The target, a copper ion binding protein from Clostridiaceae: MKKMIVIEGMSCNHCTGRVERALSELDGVVVESVSVDKKNAVIKLEKEIDESVIRQTVDDAGYDVMEIREI

The starting binder, an antibody Fv: VH: QVELVQSGAEVKKPGESLKISCKGSGYTFTSSNIGWVRQAPGKGLEWMGIIRVKNGTIRYSPSFQGQVTISADKSISTAYLQWSSLKASDTAMYYCATAGRTPYYFAYWGQGTLVTVSS VL: DIALTQPASVSGSPGQSITISCTGTSSDIGPLYDVSWYQQHPGKAPKLMIEDDDERPSGVSNRFSGSKSGNTASLTISGLQAEDEADYYCSSYIYRLARLVFGGGTKLTVL

Modelled complex:
């Protein structure tokens, strides 16, 4: 199952690596892409994970989640 | 100019409560992370915890979890560190610090609040 | 058990280069853009000298440089000056825990 995370506050090249690293620490999450230009991250879920955990992970990293949707 | 101004030095006795403050200006306080750092006399820097002001999320160092309370008041751009019952071992300099919304390092530091706890 | 180990002290003469090491005790330390360095003169608040492993904030002399290899970060000060005498702390962000940790600090003496 794939999800798109719409993210505000990513403004630099380091932002993509930080978001990718933070999400990659979640068990069962594979980060496929993070884009400053598109303002999103795309992840693949290999196990069930609460959406609130994804939101908190991006929030802890210093960015704002605007939307999470299945794709 | 980003500025963090802390409340003045405190002289307290063991068992007393205390709440110290850190007022931010020159940046968007409501989207910032505010960290607290302790430095005991002659000792190094210790990260105590951080608050994301926007939503009130707090992360504590294990060494300070349950020992202090971190909070913020958005309406006056102020973060707080408080103890319900001070100990002599709480004698230290306490800094607040921030890098805006960035939690990875501290670019701007308050001047410090010296807390002295003695009987 | 996450810790950053720094030498307790280092010294150098004016004009020399010196390096201060900062070594993590676990694989949680050493990922991308996670190390910062702080200078602290006596009685003063710390000052950020290096962010994101090797980037200097605006207003920091290019005599200060950061590097990282594996789980060891290094701060190098070239052209050592008397005002560089201070305490230096490394810090690392731990992505898994959403926390910072500081090293124990290094006293730099300029002889």
């Amino acid at each position: 199952m794939k999800k798109m995370i719409v993210i505000e506050g990513m403004s630099c090249n380091h932002c993509t690596g930080r978001v990718e690293r933070a999400l990659s620490e979640l068990d069962g999450v594979v980060v496929e892409s993070v884009s400053v230009d598109k303002k999103n991250a795309v992840i693949k879920l290999e196990k069930e994970i609460d959406e609130s955990v994804i939101r908190q992970t991006v929030d802890d990293a210093g960015y704002d989640v605007m939307e999470i949707r299945e794709i | 100019q980003v500025e963090l101004v802390q409340s003045g030095a405190e002289v307290k006795k063991p068992g007393e409560s205390l709440k110290i403050s850190c007022k931010g200006s020159g940046y968007t306080f409501t989207s910032s992370n505010i960290g607290w750092v302790r430095q005991a006399p002659g000792k190094g820097l210790e990260w105590m915890g951080i608050i994301r002001v926007k939503n009130g999320t707090i992360r504590y160092s294990p060494s300070f979890q349950g020992q202090v309370t971190i909070s913020a008041d958005k309406s006056i751009s102020t973060a707080y560190l408080q103890w319900s019952s001070l100990k002599a071992s709480d004698t230290a300099m306490y800094y607040c610090a921030t890098a805006g919304r960035t939690p990875y390092y501290f670019a701007y530091w308050g001047q410090g609040t010296l807390v002295t706890v003695s009987s | 058990d996450i810790a950053l180990t720094q030498p307790a002290s280092v010294s150098g003469s004016p004009g020399q280069s010196i390096t201060i090491s900062c070594t993590g005790t676990s694989s949680d330390i050493g990922p991308l853009y996670d190390v910062s360095w702080y200078q602290q003169h006596p009685g003063k608040a710390p000052k950020l000298m290096i962010e994101d492993d090797d980037e200097r904030p605006s207003g920091v002399s290019n005599r200060f440089s950061g590097s990282k290899s594996g789980n060891t970060a290094s701060l190098t000060i070239s052209g050592l000056q008397a005002e560089d005498e201070a305490d230096y702390y490394c810090s690392s962000y731990i992505y898994r825990l959403a926390r910072l940790v500081f090293g124990g600090g290094t006293k730099l003496t300029v002889l």

The site has two sides. On one, the target presents Gln56 and the acidic Asp59, Asp60 and Asp64, around a short loop at Gly62 and Tyr63. On the other, a helix carries His14, Arg18, Arg21, Ala22 and Glu25. Residues are numbered sequentially along each chain, not by an antibody scheme. Every complex here is a model, and every binding outcome is predicted from those models rather than measured.

## Step 1: Two arginines

The first mutations are heavy-chain Arg52→Asp/Arg101→Gly. Both arginines form salt bridges with target Asp64, and Arg52 also pairs with Asp59. Computed binding goes down, so the starting design remains the current lead. The model cannot place the variant reliably, but trading two positive charges for a negative one probably suits this acidic patch poorly.

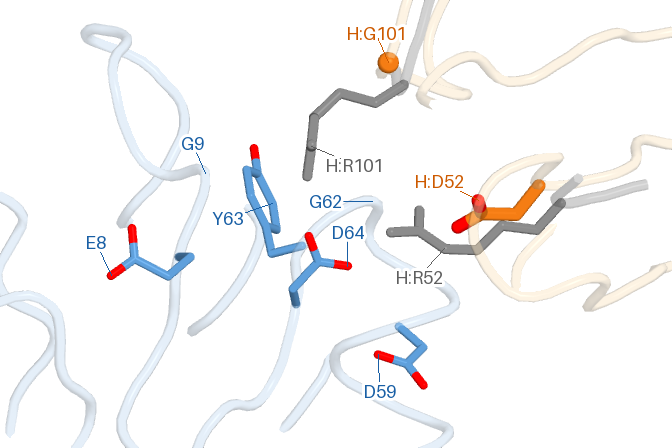
Heavy-chain Arg52→Asp/Arg101→Gly near target Asp59, Gly62 and Asp64, with old side chains gray, new ones orange and target residues blue. Dashes in these pictures mark polar contacts in a single prediction; a bond that most other predictions lack is treated as absent in the text.

## Step 2: Three glancing contacts

Heavy-chain Thr57→Arg/Tyr105→Asp comes with light-chain Tyr93→His. The old residues only graze the target: Thr57 at Gln56, Asp59 and Asp60, Tyr105 at Arg18, and Tyr93 at Asp60.

This variant comes out ahead in the prediction and becomes the current lead. Arg57 forms a salt bridge with target Asp59 and Asp105 with target Arg18, while His93 stays peripheral. Matching charges plausibly helps, though neighboring CDR-H3 contacts also shift and no single mutation can be credited.

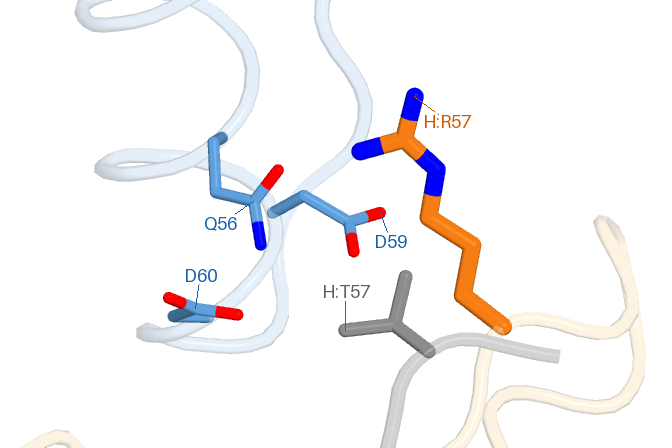
Heavy-chain Thr57→Arg beside target Gln56, Asp59 and Asp60.

## Step 3: Three phenylalanines

Next is heavy-chain Tyr104→Phe/Asp105→Phe with light-chain Tyr95→Phe. Tyr104 hydrogen-bonds to the backbone of target Asp60, Asp105 pairs with Arg18, and Tyr95 lies against Arg18, Arg21 and Ala22.

The variant is predicted to bind more weakly. Both heavy-chain phenylalanines merely skim the target, and Phe95 keeps Arg21 and Ala22 but loses Arg18. The missing polar groups may account for the drop.

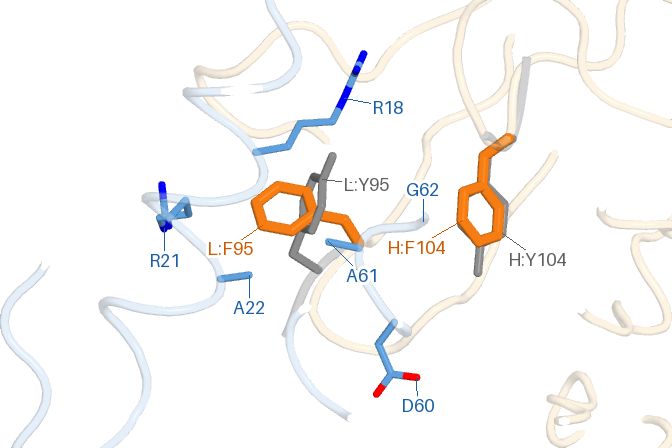
Light-chain Tyr95→Phe and heavy-chain Tyr104→Phe near target Arg18, Arg21 and Asp60, with the old binder overlaid on the new pose.

## Step 4: Tyrosines to amides

Light-chain Tyr33→Gln/Tyr95→Asn replaces two rings that rest on target Arg21, with Tyr95 also covering Arg18 and Ala22. The pair comes out behind in the prediction. Gln33 only brushes target Glu25, while Asn95 hydrogen-bonds to it and touches Ala22. Broad rings likely fit against the target's arginines better than small amides do.

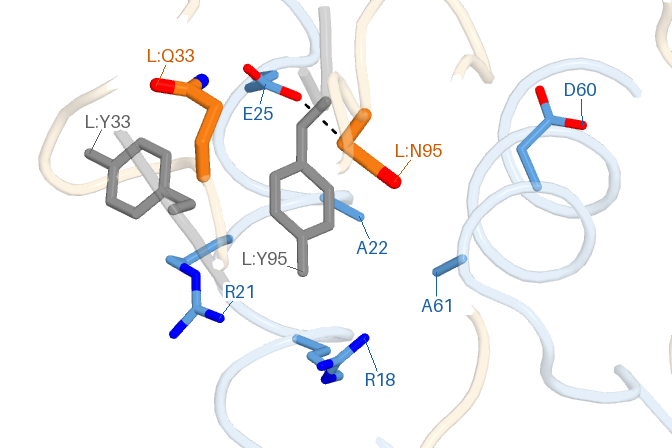
Light-chain Tyr33→Gln/Tyr95→Asn with target Arg18, Arg21, Ala22 and Glu25.

## Step 5: Around target Asp60

Heavy-chain Tyr104→Ser is combined with light-chain His93→Tyr, a return to the starting residue. Tyr104 hydrogen-bonds to the backbone of target Asp60, and His93 lightly touches Asp60 and Ala61.

Computed binding goes up, making this the current lead. Ser104 has no lasting contact and Tyr93 very little. However, heavy-chain Arg52 and Arg101 gain hydrogen bonds to the target backbone at Tyr63 and Gly62, respectively. Removing the bulky ring may let them settle closer, though the two mutations are not tested separately.

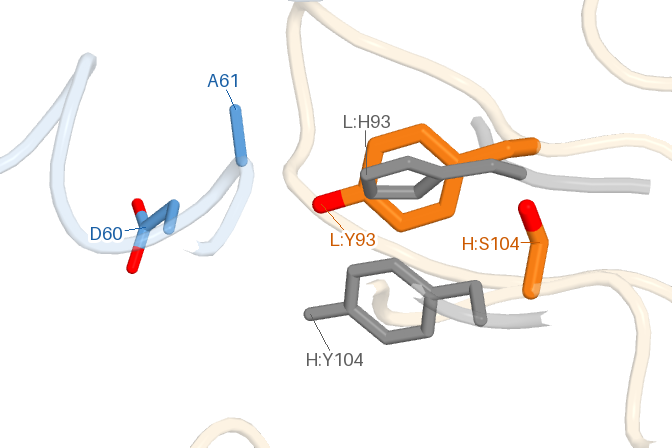
Heavy-chain Tyr104→Ser and light-chain His93→Tyr near target Asp60 and Ala61.

## Step 6: Along the target helix

In light-chain Glu55→Ser/Tyr95→Arg, the outgoing glutamate hydrogen-bonds to target His14, and the tyrosine covers Arg18, Arg21 and Ala22. Computed binding goes down sharply. No dependable pose emerges, so the new contacts are unknown. Making the light chain more positive opposite two target arginines is a likely problem.

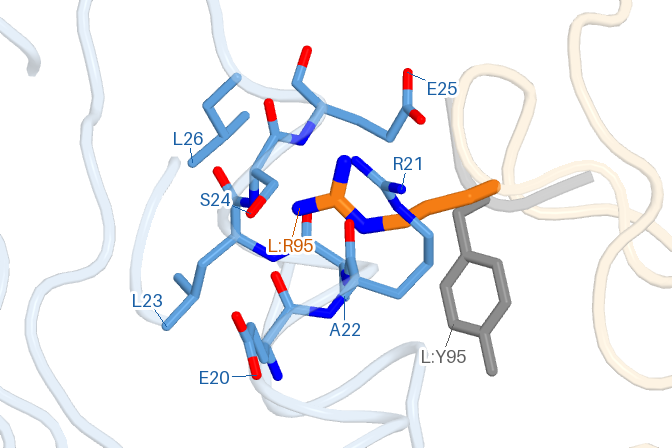
Light-chain Tyr95→Arg near target Arg21, Ala22 and Glu25, with the variant overlaid on the earlier design's pose.

## Step 7: A charge on each chain

Heavy-chain Arg59→His and light-chain Asp34→Ile change residues that form salt bridges with target Asp60 and Arg18, respectively. In the prediction, the variant comes out behind. His59 hydrogen-bonds to Asp60 and Ile34 leans on Arg18, so both partners are retained, but these contacts seem to be worth less than the charge pairs.

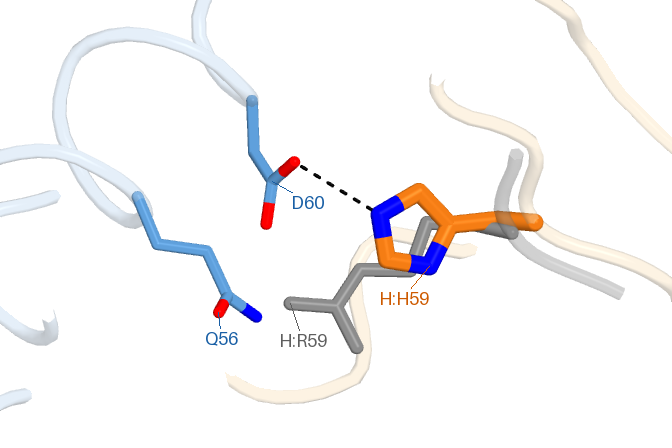
Heavy-chain Arg59→His beside target Gln56 and Asp60.

## Step 8: Serine and phenylalanine

Here heavy-chain Arg57→Ser joins light-chain Tyr33→Phe. In the current lead, Arg57 lies against target Gln56 and pairs with Asp59 and Asp60, while Tyr33 both touches and hydrogen-bonds to Arg21.

This design is predicted to bind more weakly. Ser57 hydrogen-bonds to Gln56 and Asp59 but misses Asp60. Phe33 still rests on Arg21, without a hydroxyl to bond to it. Either loss could contribute.

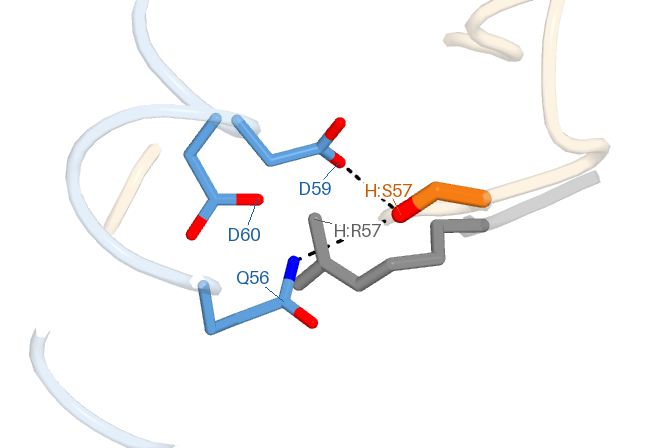
Heavy-chain Arg57→Ser with target Gln56, Asp59 and Asp60.

## Step 9: CDR-L1 and CDR-L2

The mutations are light-chain Ile29→Leu/Tyr33→Asn/Asp52→Thr. Ile29 has no stable target contact, Tyr33 engages target Arg21, and Asp52 touches His14 and pairs with Arg18.

Computed binding goes down. Neither Leu29 nor Asn33 holds on to the target, and Thr52 only grazes it. Losing the ring and the acid probably outweighs the contacts that light-chain Leu32 and Asp34 pick up.

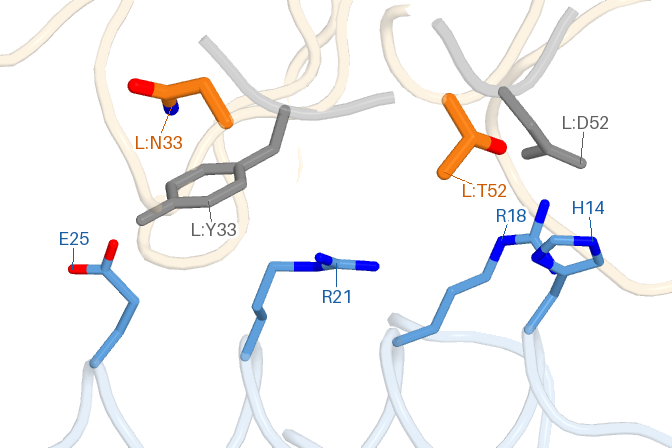
Light-chain Tyr33→Asn/Asp52→Thr near target His14, Arg18 and Arg21.

## Step 10: Serine and histidine

Heavy-chain Arg59→Ser alters a salt-bridge partner of target Asp60, and light-chain Tyr95→His alters the ring over target Arg18, Arg21 and Ala22. The combination comes out far behind in the prediction. Its modeled placement is too uncertain to read, but it may suffer from loosening both sides of the site at once.

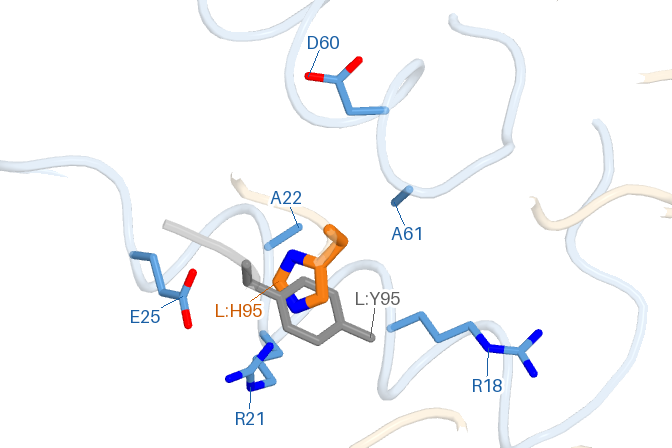
Light-chain Tyr95→His with target Arg18, Arg21 and Ala22.

## Step 11: Threonine and glycine

Heavy-chain Arg57→Thr/Arg101→Gly shortens two side chains. Arg57 spans target Gln56, Asp59 and Asp60. Arg101 nestles against target Gly9, Gly62 and Tyr63, hydrogen-bonding to the Gly62 backbone.

The result is predicted to bind much more weakly. Thr57 and Gly101 make only faint contact, which suggests they lack the reach to engage this side of the target.

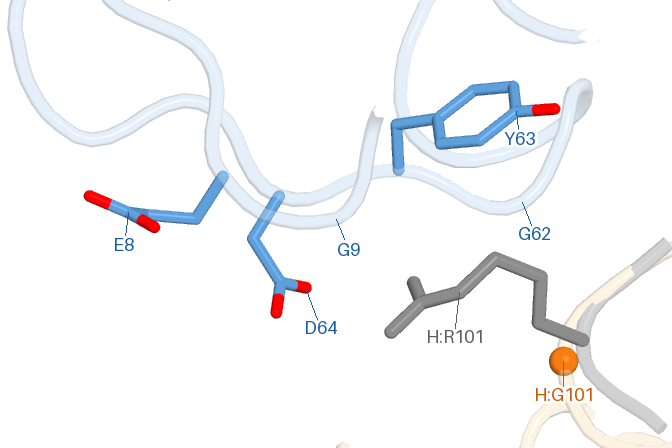
Heavy-chain Arg101→Gly near target Gly9, Gly62, Tyr63 and Asp64.

## Step 12: Three loops

Heavy-chain Arg57→Gln/Thr102→Phe accompanies light-chain Tyr33→Arg. Arg57 pairs with target Asp59 and Asp60, Thr102 rests on target Arg18, and Tyr33 bonds to target Arg21.

Computed binding goes down steeply. Gln57 bonds only to Gln56, Phe102 spreads over target His14, Cys15 and Arg18, and Arg33 lies against Arg21. Heavy-chain Arg101 also loses its backbone hydrogen bond. The larger residue at 102 may disturb CDR-H3, but any of the mutations could be responsible.

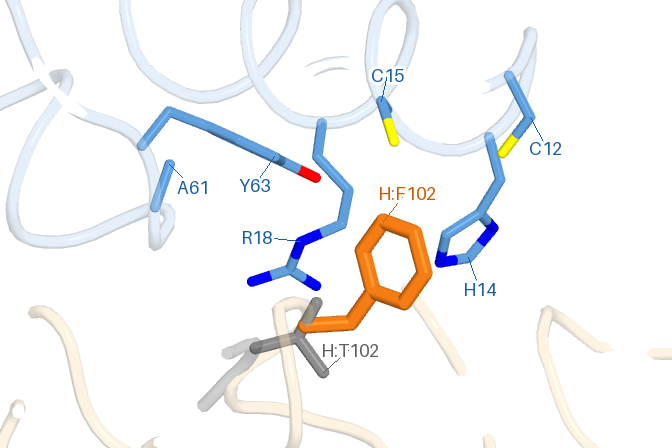
Heavy-chain Thr102→Phe beside target His14, Cys15 and Arg18.

## Step 13: Asparagine and tyrosine

Heavy-chain Arg57→Asn/Asp105→Tyr replaces two charged residues, the first paired with target Asp59 and Asp60 and the second with Arg18.

The variant is predicted to bind more tightly and takes over as the current lead. Asn57 hydrogen-bonds to target Gln56, Asp59 and Asp60, while Tyr105, the starting residue, hardly meets Arg18. A compact amide may fit here with less flexibility to give up than arginine. The mutations are not separated, but evidently these particular salt bridges are dispensable in the model.

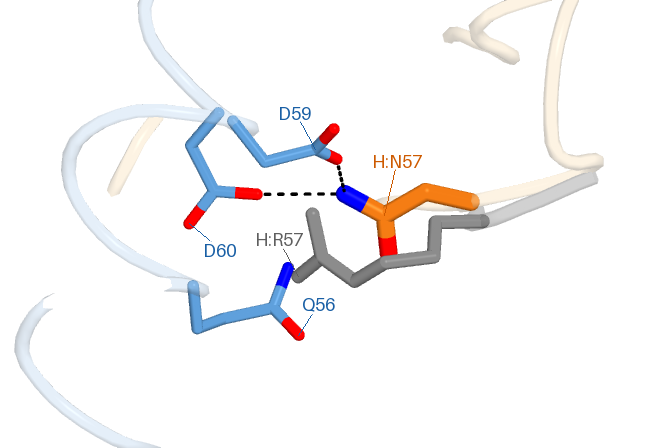
Heavy-chain Arg57→Asn with target Gln56, Asp59 and Asp60.

## Step 14: Glycine and arginine

Heavy-chain Ser104→Gly comes with light-chain Asp52→Arg. Ser104 just brushes target Arg18, whereas Asp52 forms a salt bridge with it and touches His14.

The prediction puts this variant far behind. The new arginine hydrogen-bonds to His14 but brings positive charge close to Arg18, and light-chain Asp34 loses its own bridge to that residue. Repulsion is a likely cause, and glycine may also loosen CDR-H3.

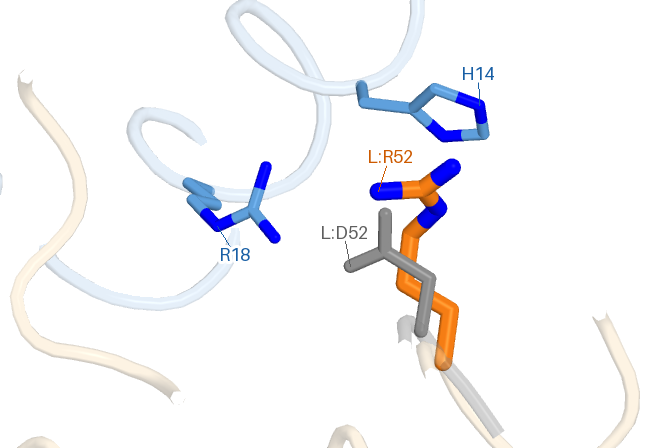
Light-chain Asp52→Arg beside target His14 and Arg18.

## Step 15: Around the target loop

Heavy-chain Arg52→Asp/Arg101→Leu revisits the first pair of positions. Both arginines now bond to the target loop's backbone and pair with Asp64, and Arg52 also pairs with Asp59.

Computed binding goes down by a wide margin. The new aspartate sits near target Asp59 and Asp64, and Leu101 finds no consistent contact. Like charges probably repel here too, with the signs reversed.

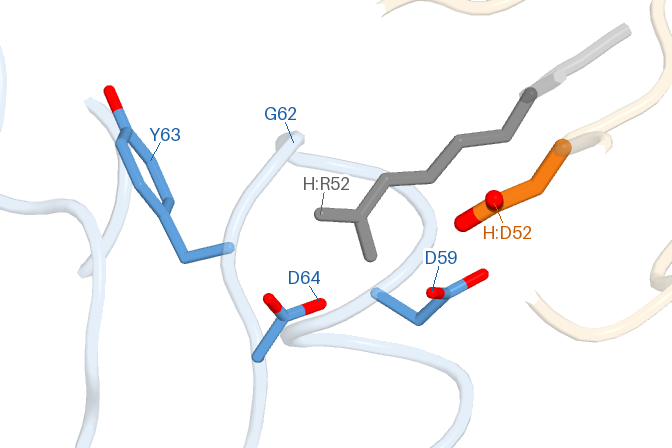
Heavy-chain Arg52→Asp with target Asp59, Gly62, Tyr63 and Asp64.

## Step 16: Within CDR-H2

The mutations are heavy-chain Arg52→Asn/Asn57→Pro. Arg52 links target Asp59, Asp64 and the loop between them, and Asn57 bonds to Gln56, Asp59 and Asp60.

This design is predicted to bind far more weakly. Asn52 hydrogen-bonds to Asp59 and Asp60 but leaves the loop, Pro57 simply touches Gln56, and heavy-chain Arg59 loses its salt bridge. Asparagine likely cannot match arginine's reach and charge at 52, and proline has no hydrogen-bond donor.

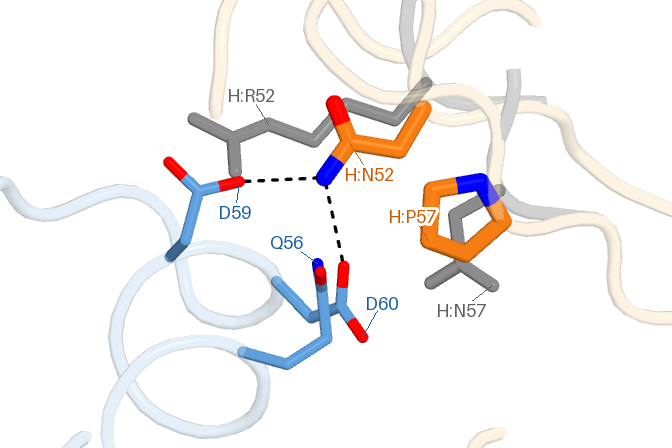
Heavy-chain Arg52→Asn/Asn57→Pro near target Gln56, Asp59 and Asp60, with the old binder overlaid on the new pose.

## Step 17: Within CDR-H3

Heavy-chain Thr102→Gln/Pro103→Phe enlarges residues resting on target Arg18 and Ala61, respectively. It comes out far behind in the prediction. Gln102 hydrogen-bonds to target Arg18 and Tyr63, and Phe103 contacts Arg18 and Ala61, while light-chain Ala98 parts from target Asp60. The contacts do not explain so large a drop, though crowding is possible.

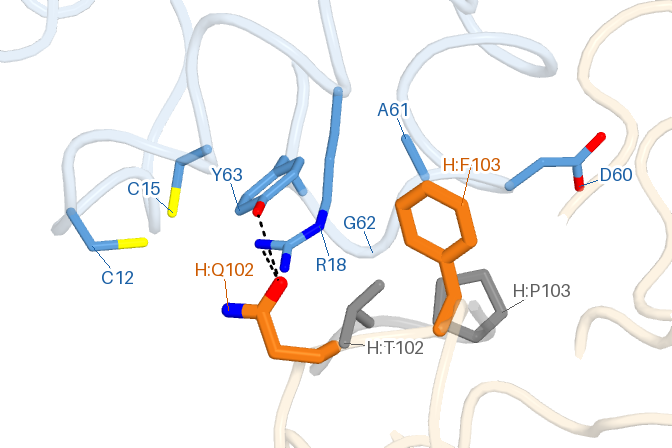
Heavy-chain Thr102→Gln/Pro103→Phe with target Arg18, Ala61 and Tyr63.

## Step 18: Phenylalanine and aspartate

Heavy-chain Asn57→Phe is paired with light-chain Tyr33→Asp. Asn57 bonds to target Gln56, Asp59 and Asp60, and Tyr33 lies on target Arg21.

Computed binding goes down. Phe57 touches only Gln56, while Asp33 gains a salt bridge with Arg21. That charge pair apparently cannot make up for the lost hydrogen bonds, the lost tyrosine ring, or both.

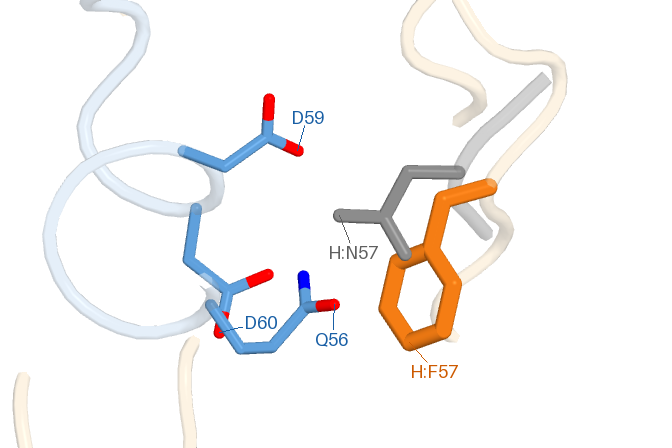
Heavy-chain Asn57→Phe beside target Gln56, Asp59 and Asp60.

The best design overall is the one from step 13: VH: QVELVQSGAEVKKPGESLKISCKGSGYTFTSSNIGWVRQAPGKGLEWMGIIRVKNGNIRYSPSFQGQVTISADKSISTAYLQWSSLKASDTAMYYCATAGRTPSYFAYWGQGTLVTVSS VL: DIALTQPASVSGSPGQSITISCTGTSSDIGPLYDVSWYQQHPGKAPKLMIEDDDERPSGVSNRFSGSKSGNTASLTISGLQAEDEADYYCSSYIYRLARLVFGGGTKLTVL

It comes out far ahead of the start in the prediction, with a confidently modeled interface. Because heavy-chain 105 and light-chain 93 both return to tyrosine, its only net mutations are heavy-chain Thr57→Asn/Tyr104→Ser.

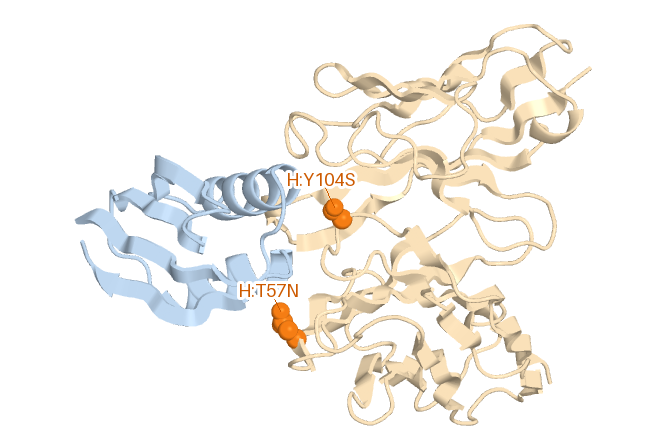
The final complex, with the target pale blue, the binder pale orange and the side chains that differ from the start as orange spheres.

## What this target wants

Every step changes several residues, so preferences at single positions are inferences. Opposite the target's acidic patch, the predictions favor long, positive side chains: heavy-chain Arg52 and Arg101 at Asp64 and the adjacent loop backbone, and heavy-chain Arg59 at Asp60. Heavy-chain 57 does best with a polar side chain that reaches target Gln56, Asp59 and Asp60 together, as asparagine does. Compact residues are favored at heavy-chain 102 to 104.

Along the target's basic helix, the predictions favor acids and aromatic rings: light-chain Asp34 and Asp52 for target Arg18, and light-chain Tyr33 and Tyr95 against target Arg21.

They disfavor like charges on either side, shortening heavy-chain Arg52, Arg59 or Arg101, replacing those two light-chain tyrosines, and adding bulk at heavy-chain 102 and 103. An extra contact, even a salt bridge, does not by itself mean tighter predicted binding.